Client: How does a binder grip a site that mixes a strand's backbone, aromatic side chains and acidic residues? My target is a PfkB domain protein from Bacteroidia, and my starting design is a 77-residue minibinder.

Target: MKTTNEKQKTVVCYGEILWDIFPTKTKPGGAPMNVAYHLRKFGVDSRMISRVGNDEAGEKLLKLLTEWNIPIENCQIDQAYETGKVIATVLPGNEMSYSIHSPVSWDYITSGVDNDSLVSEADAFVYGSLVTRNETSRETLYQLIEKAKFNVFDINLRQPFYSPETIEYLLKKCNLLKLNESELGLIITWFSNNKFDEEASVRFLQNEFNIDEVIVTKGAEGASYYTKSISYSFPAFKVQVADTCGSGDSFLAAFLAKKFEGESPETCMIYATGLGAFVASHEGACPAYDIAKLESYIFQKQTS

Starting design: MTIAEHLENSLRILRRLAKYSPDIKEYEIRITRLDDDGEISEILRLELRKGEDGEQPIIIITITDENGEEEIIIEYL

Modelled complex:
Amino acid sequence: MKTTNEKQKTVVCYGEILWDIFPTKTKPGGAPMNVAYHLRKFGVDSRMISRVGNDEAGEKLLKLLTEWNIPIENCQIDQAYETGKVIATVLPGNEMSYSIHSPVSWDYITSGVDNDSLVSEADAFVYGSLVTRNETSRETLYQLIEKAKFNVFDINLRQPFYSPETIEYLLKKCNLLKLNESELGLIITWFSNNKFDEEASVRFLQNEFNIDEVIVTKGAEGASYYTKSISYSFPAFKVQVADTCGSGDSFLAAFLAKKFEGESPETCMIYATGLGAFVASHEGACPAYDIAKLESYIFQKQTS
Amino acid sequence: MTIAEHLENSLRILRRLAKYSPDIKEYEIRITRLDDDGEISEILRLELRKGEDGEQPIIIITITDENGEEEIIIEYL
């Protein structure tokens, strides 16, 4: 995990950690955890601020983080609420229904001097909107945002757990915003009556909320990265999709890792789009790999 | 960053894809600029095209200045 960089960067990921429970299997999940996993693969000192229940499910998540070499000292243990879960149920006609349990342990992440110090010293602070559904974790997040050097907001909207008011606050405080086409289209309707194309929408958000950088992911159509004055558009890698879970989280992790190595925006984008496609071609959000395997995937032929 | 730096970074990527990623037949990088007057314009586009069997792979580079004038450069691989 050692890089050629002289100083290892620290990125703190805040929010939900959970089990995705399907009829036949259970998979670890939570966007902040997925980002921390992939950052660790790039040699970034990724840290988690989260909360699990005092239960077997929580113990297994903490064990998993330890196996991934992600420190667990900032993952709190809740004595009252269970570890987070998303339950997938098969409906008539083989359709799936998903339930995000509420409230759960990560709704009650508490503030503290240890978390304040970790975030204020870190090179970036990564979070989404789902964790804001409960006042406790929302207030803790808002306090940590004020301590961070570089706020990374991956919007990750999940009905019914967001409001325009909360999203507006987070937009005003972030340095880097990541969202997909659908999310961009939706949030523009909250703040403007105009119909904009993608770049005009991004430039509106950047001006309205003073956001330095924006990433728009577009699935099979690729992704675009916007600074205040320049945008970079890259196509997607063509893949046989196995599981899109975690593809966006891995994109963000690779982007941030390369950014903090001092790489060009173009390099950030090729690694981000490449890892996103790699993860989408594998089962689960956190498939095994190393950087050499990823680079072979991007720049060398895969065996069929 | 200058246009020249954007071009070099993008070319490095496309050359590597051309050499090492045979399944990629076409690949496009586009870079735009927002000027001081709020106008958005494409300043750089790079298109890798490997063509059909027997055709020489190329990179088509389109550079667009402030007046909208395009310069087209072909790199043969």

Consultant: In the model, the binder's first strand pairs with target S229, S231 and S233, while its first helix lies across target Y232, E266, I270 and F299. All structures and binding outcomes here are computed, not measured.

Client: Binder R16, in the helix, rests against target F299. Does the R16Y candidate lose affinity?

Consultant: Yes, predicted affinity is lost. No reliable bound structure emerges, so contacts cannot explain why.

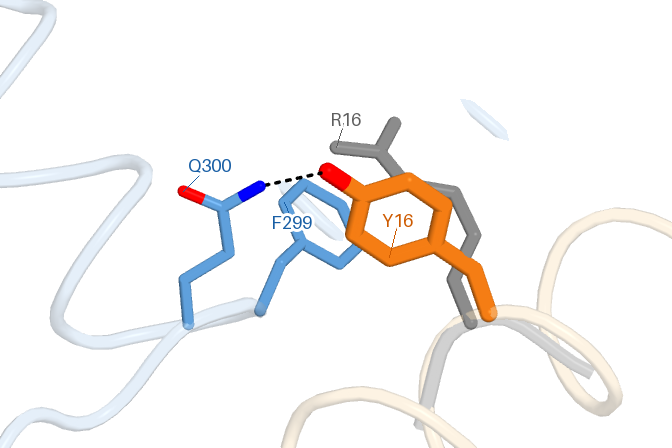
R16Y, with the old side chain gray, the new one orange, and target F299 and Q300 blue. These views use one predicted model apiece and draw its polar contacts as dashes; some don't hold up in repeat predictions, and the text doesn't count them.

Client: Binder L17 also touches target F299. What does L17E do to affinity?

Consultant: It lowers predicted affinity. The binder's placement becomes uncertain, but a carboxylate probably suits this nonpolar patch poorly.

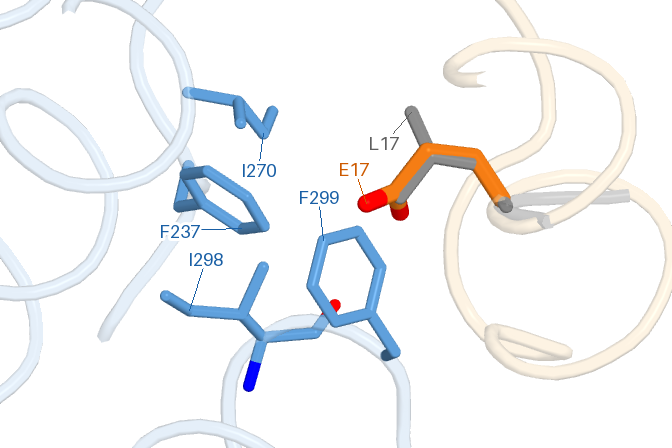
L17E with target F237, I270, I298 and F299.

Client: Does L17A, at that same contact, leave binding unchanged?

Consultant: No, predicted binding goes down sharply, again without a dependable structure. Together, the two edits suggest that leucine's nonpolar bulk matters.

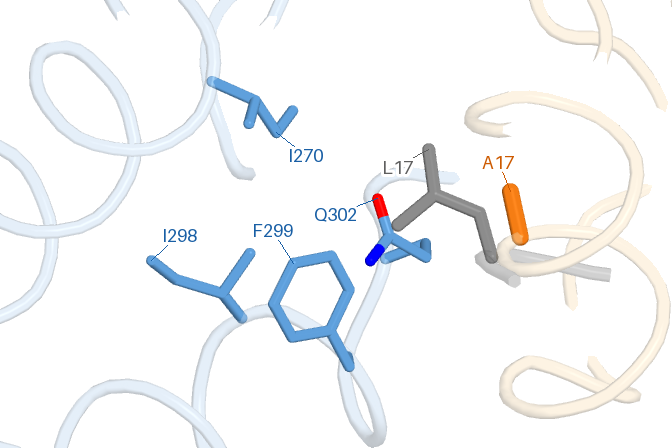
L17A with target I270, I298, F299 and Q302.

Client: On the binder's strand, R33 lies against target I230. Does R33T lose affinity?

Consultant: Yes, the predicted loss is large. The complex is too uncertain to read, though threonine may be too short to replace that contact.

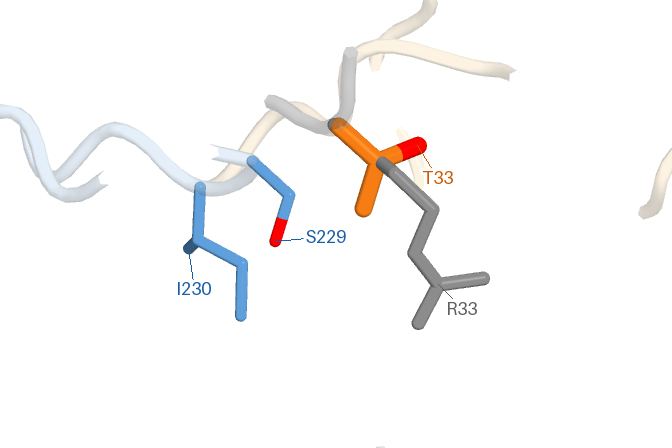
R33T with target S229 and I230.

Client: Binder R30 makes a backbone hydrogen bond with target S233. What does R30T do?

Consultant: Nothing meaningful; predicted affinity holds steady. The bond survives, presumably because it needs no particular side chain. The starting design remains the running best.

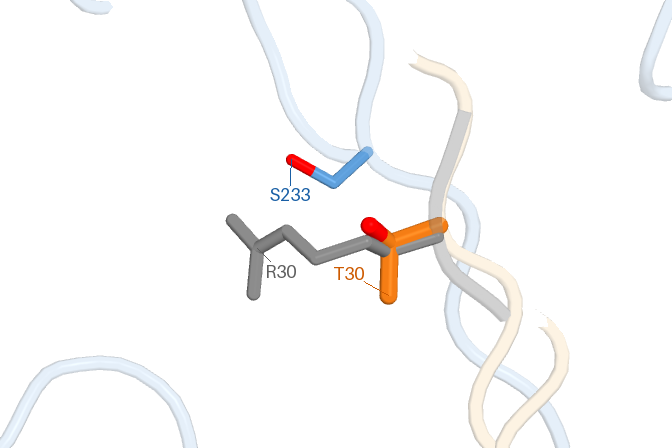
R30T with target S233.

Client: Binder I40, in a loop, touches target E199. Does I40T leave binding unchanged?

Consultant: No, predicted binding goes down. A smaller, more polar residue may pack less well, but there is no trustworthy structure to check.

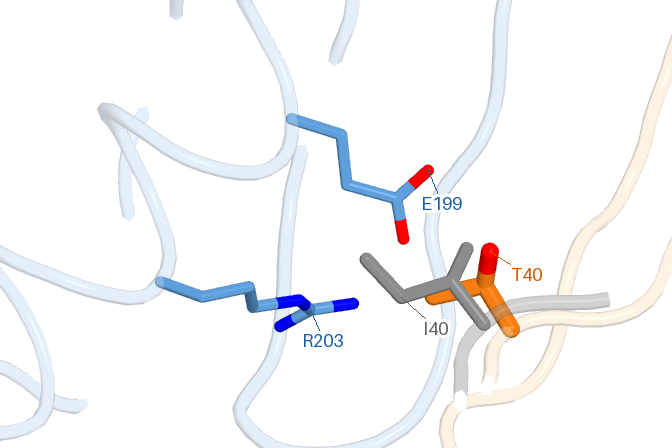
I40T with target E199 and R203.

Client: Binder H6, in the helix, leans on target Y232 and hydrogen-bonds to it and to E266, while binder R30 pairs with target S233. Does H6D+R30T lose affinity?

Consultant: No, it gains predicted affinity and becomes the running best. D6 keeps both interactions with target Y232, and T30 keeps the backbone bond. Since R30T alone is neutral, H6D probably drives the gain. The contacts don't explain it, as D6 gives up the bond to E266 and puts a like charge nearby.

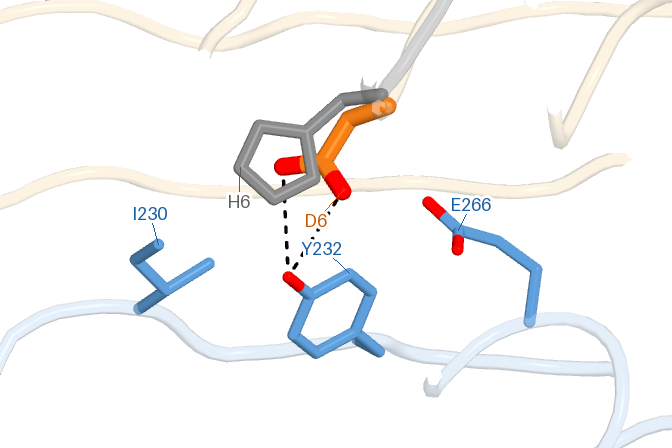
H6D with target I230, Y232 and E266.

Client: What does D6G do, removing that side chain from target Y232?

Consultant: It lowers predicted affinity greatly. Glycine loses Y232 and only grazes target E266. The missing contact probably matters, and glycine may also loosen the helix.

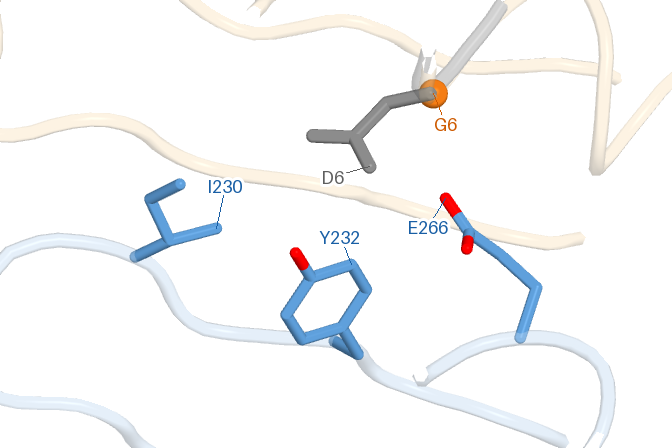
D6G with target I230, Y232 and E266.

Client: Binder R12, in the helix, has no lasting contact with the target. Does R12E leave binding unchanged?

Consultant: No, predicted binding goes up, so R12E joins H6D+R30T in the running best. E12 makes no stable contact either, although binder I13 and Y20 regain target F234 and Q300, respectively. The effect may be indirect, perhaps through charge balance along the helix.

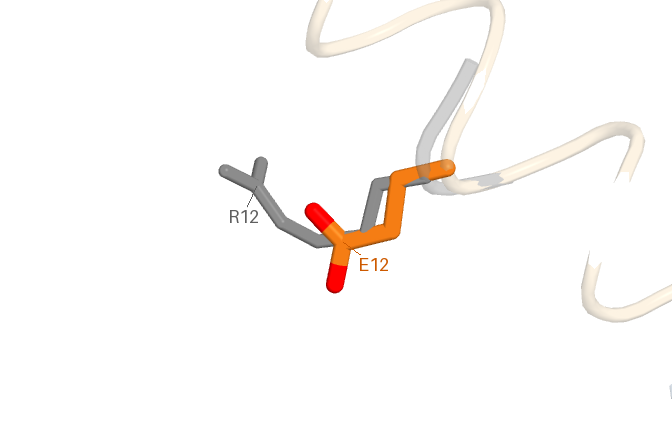
R12E, with no target residue close enough to be drawn.

Client: R33K keeps the positive charge where the binder meets target I230. Does it lose affinity?

Consultant: Yes, predicted affinity falls steeply. Lysine still touches I230, and binder R16 now sits near the like charge of target K301. The cause is unclear, but charge alone seems unable to replace arginine's broad, flat guanidinium group.

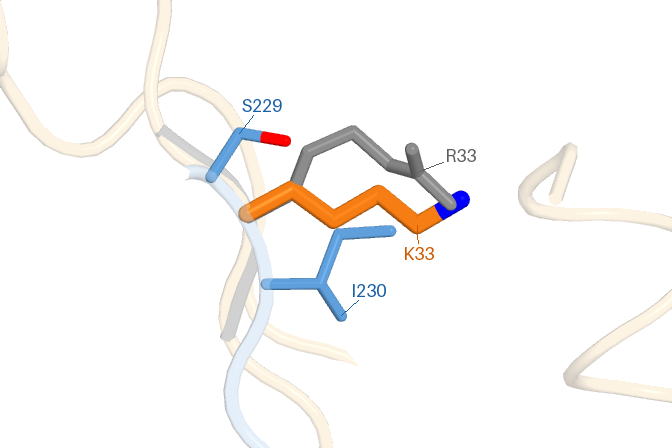
R33K with target S229 and I230.

Client: Binder Y27, on the strand, nestles against target F234, P235 and I270. What does Y27I do?

Consultant: It lowers predicted affinity sharply, leaving no well-defined complex. Isoleucine presumably cannot cover the surface that the aromatic ring spans.

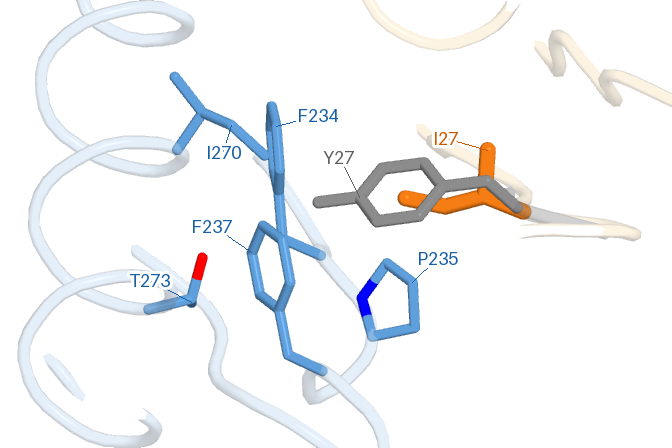
Y27I with target F234, P235, F237, I270 and T273.

Client: Binder D6 engages target Y232, and binder R33 meets target I230. Does D6H+R33E leave binding unchanged?

Consultant: No, predicted binding goes down. H6 hydrogen-bonds to target Y232 and E266, while E33 only brushes target S229 and I230. Losing arginine is a plausible cause, but this candidate cannot separate the two edits.

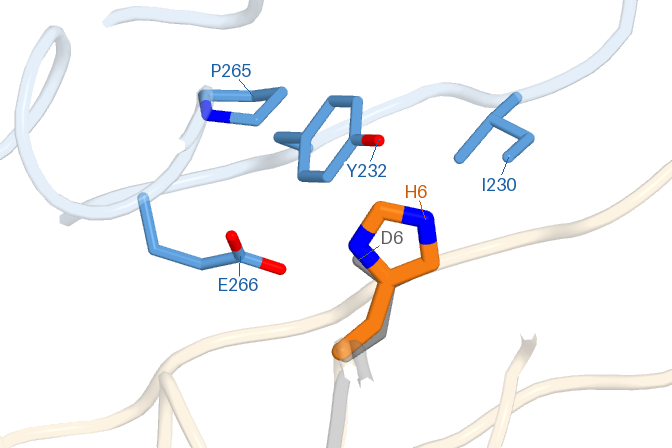
D6H with target I230, Y232, P265 and E266.

Client: Does R33D, on its own at the contact with target I230, lose affinity?

Consultant: Yes, by a wide margin in the prediction. Aspartate scarcely reaches target S229 and I230. Since threonine and lysine also fare badly, the position appears to favor arginine specifically.

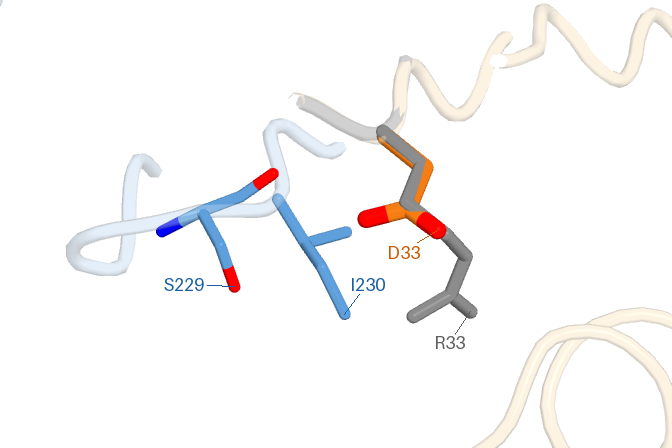
R33D with target S229 and I230.

Client: Binder I13, in the helix, sits among target F234, E266 and I270. What does I13T do?

Consultant: It lowers predicted affinity greatly. Threonine keeps only I270, probably being too small and polar for this spot. A new hydrogen bond from binder S10 to target E266 does not compensate.

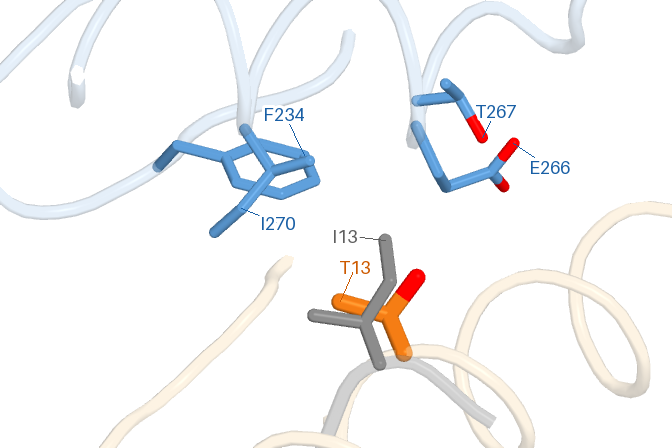
I13T with target F234, E266, T267 and I270.

Client: Binder M1, at the chain's tip, touches target S264 and P265. Does M1Q leave binding unchanged?

Consultant: No, predicted binding goes up, and the running best takes on M1Q. Glutamine trades that packing for a hydrogen bond to target E266. Its amide plausibly suits the carboxylate, although binder N9 loses its own bond there.

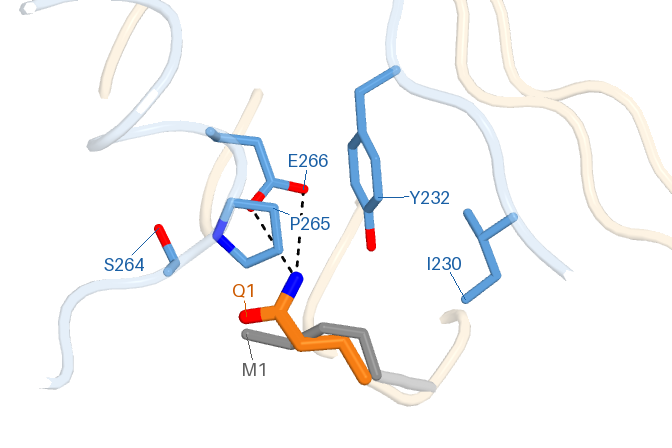
M1Q with target S264, P265 and E266.

Client: Binder L34 touches target R203 and S229 and pairs with the S229 backbone. Does L34Y lose affinity?

Consultant: No, predicted affinity is preserved, but the edit is not carried forward. Tyrosine keeps those contacts, packs more widely and hydrogen-bonds to target E199 and S231. The cost of stripping water from these polar groups may cancel the benefit.

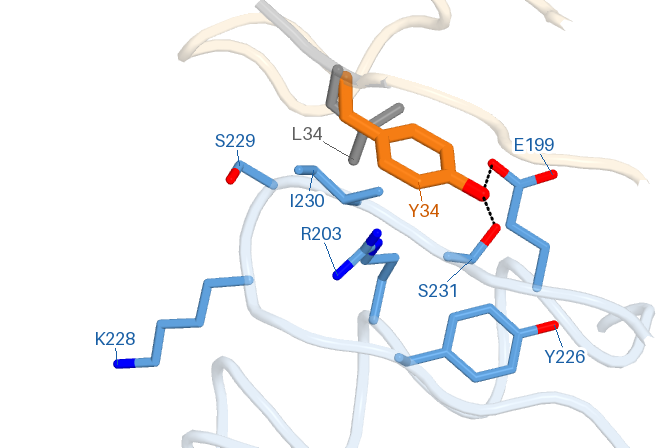
L34Y with target E199, R203, S229, I230 and S231.

Client: Which design is best overall?

Consultant: The one carrying M1Q+H6D+R12E+R30T. It is predicted to bind far better than the start, and its interface is modelled with confidence.

Final design: QTIAEDLENSLEILRRLAKYSPDIKEYEITITRLDDDGEISEILRLELRKGEDGEQPIIIITITDENGEEEIIIEYL

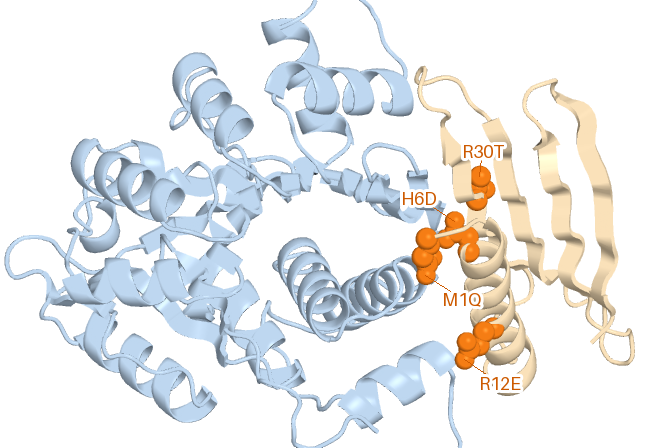
The final complex, with the target pale blue, the binder pale orange and the side chains that differ from the start as orange spheres.

Client: So what does this target want from a binder?

Consultant: The predictions favor a strand paired with target S229, S231 and S233, flanked by substantial nonpolar side chains: isoleucine at binder position 13 and tyrosine at 27 against target F234, and leucine at 17 against target F299. They favor arginine at binder positions 16 and 33, and isoleucine at 40.

Among the binder's polar positions, they prefer aspartate at 6 bonding to target Y232, glutamine at 1 bonding to target E266, and glutamate at 12, outside the interface. Positions 30 and 34 tolerate threonine and tyrosine, respectively. The predictions argue against glycine at 6, smaller or more polar residues at 13, 17 and 40, losing the ring at 27, and replacing R33, even with lysine.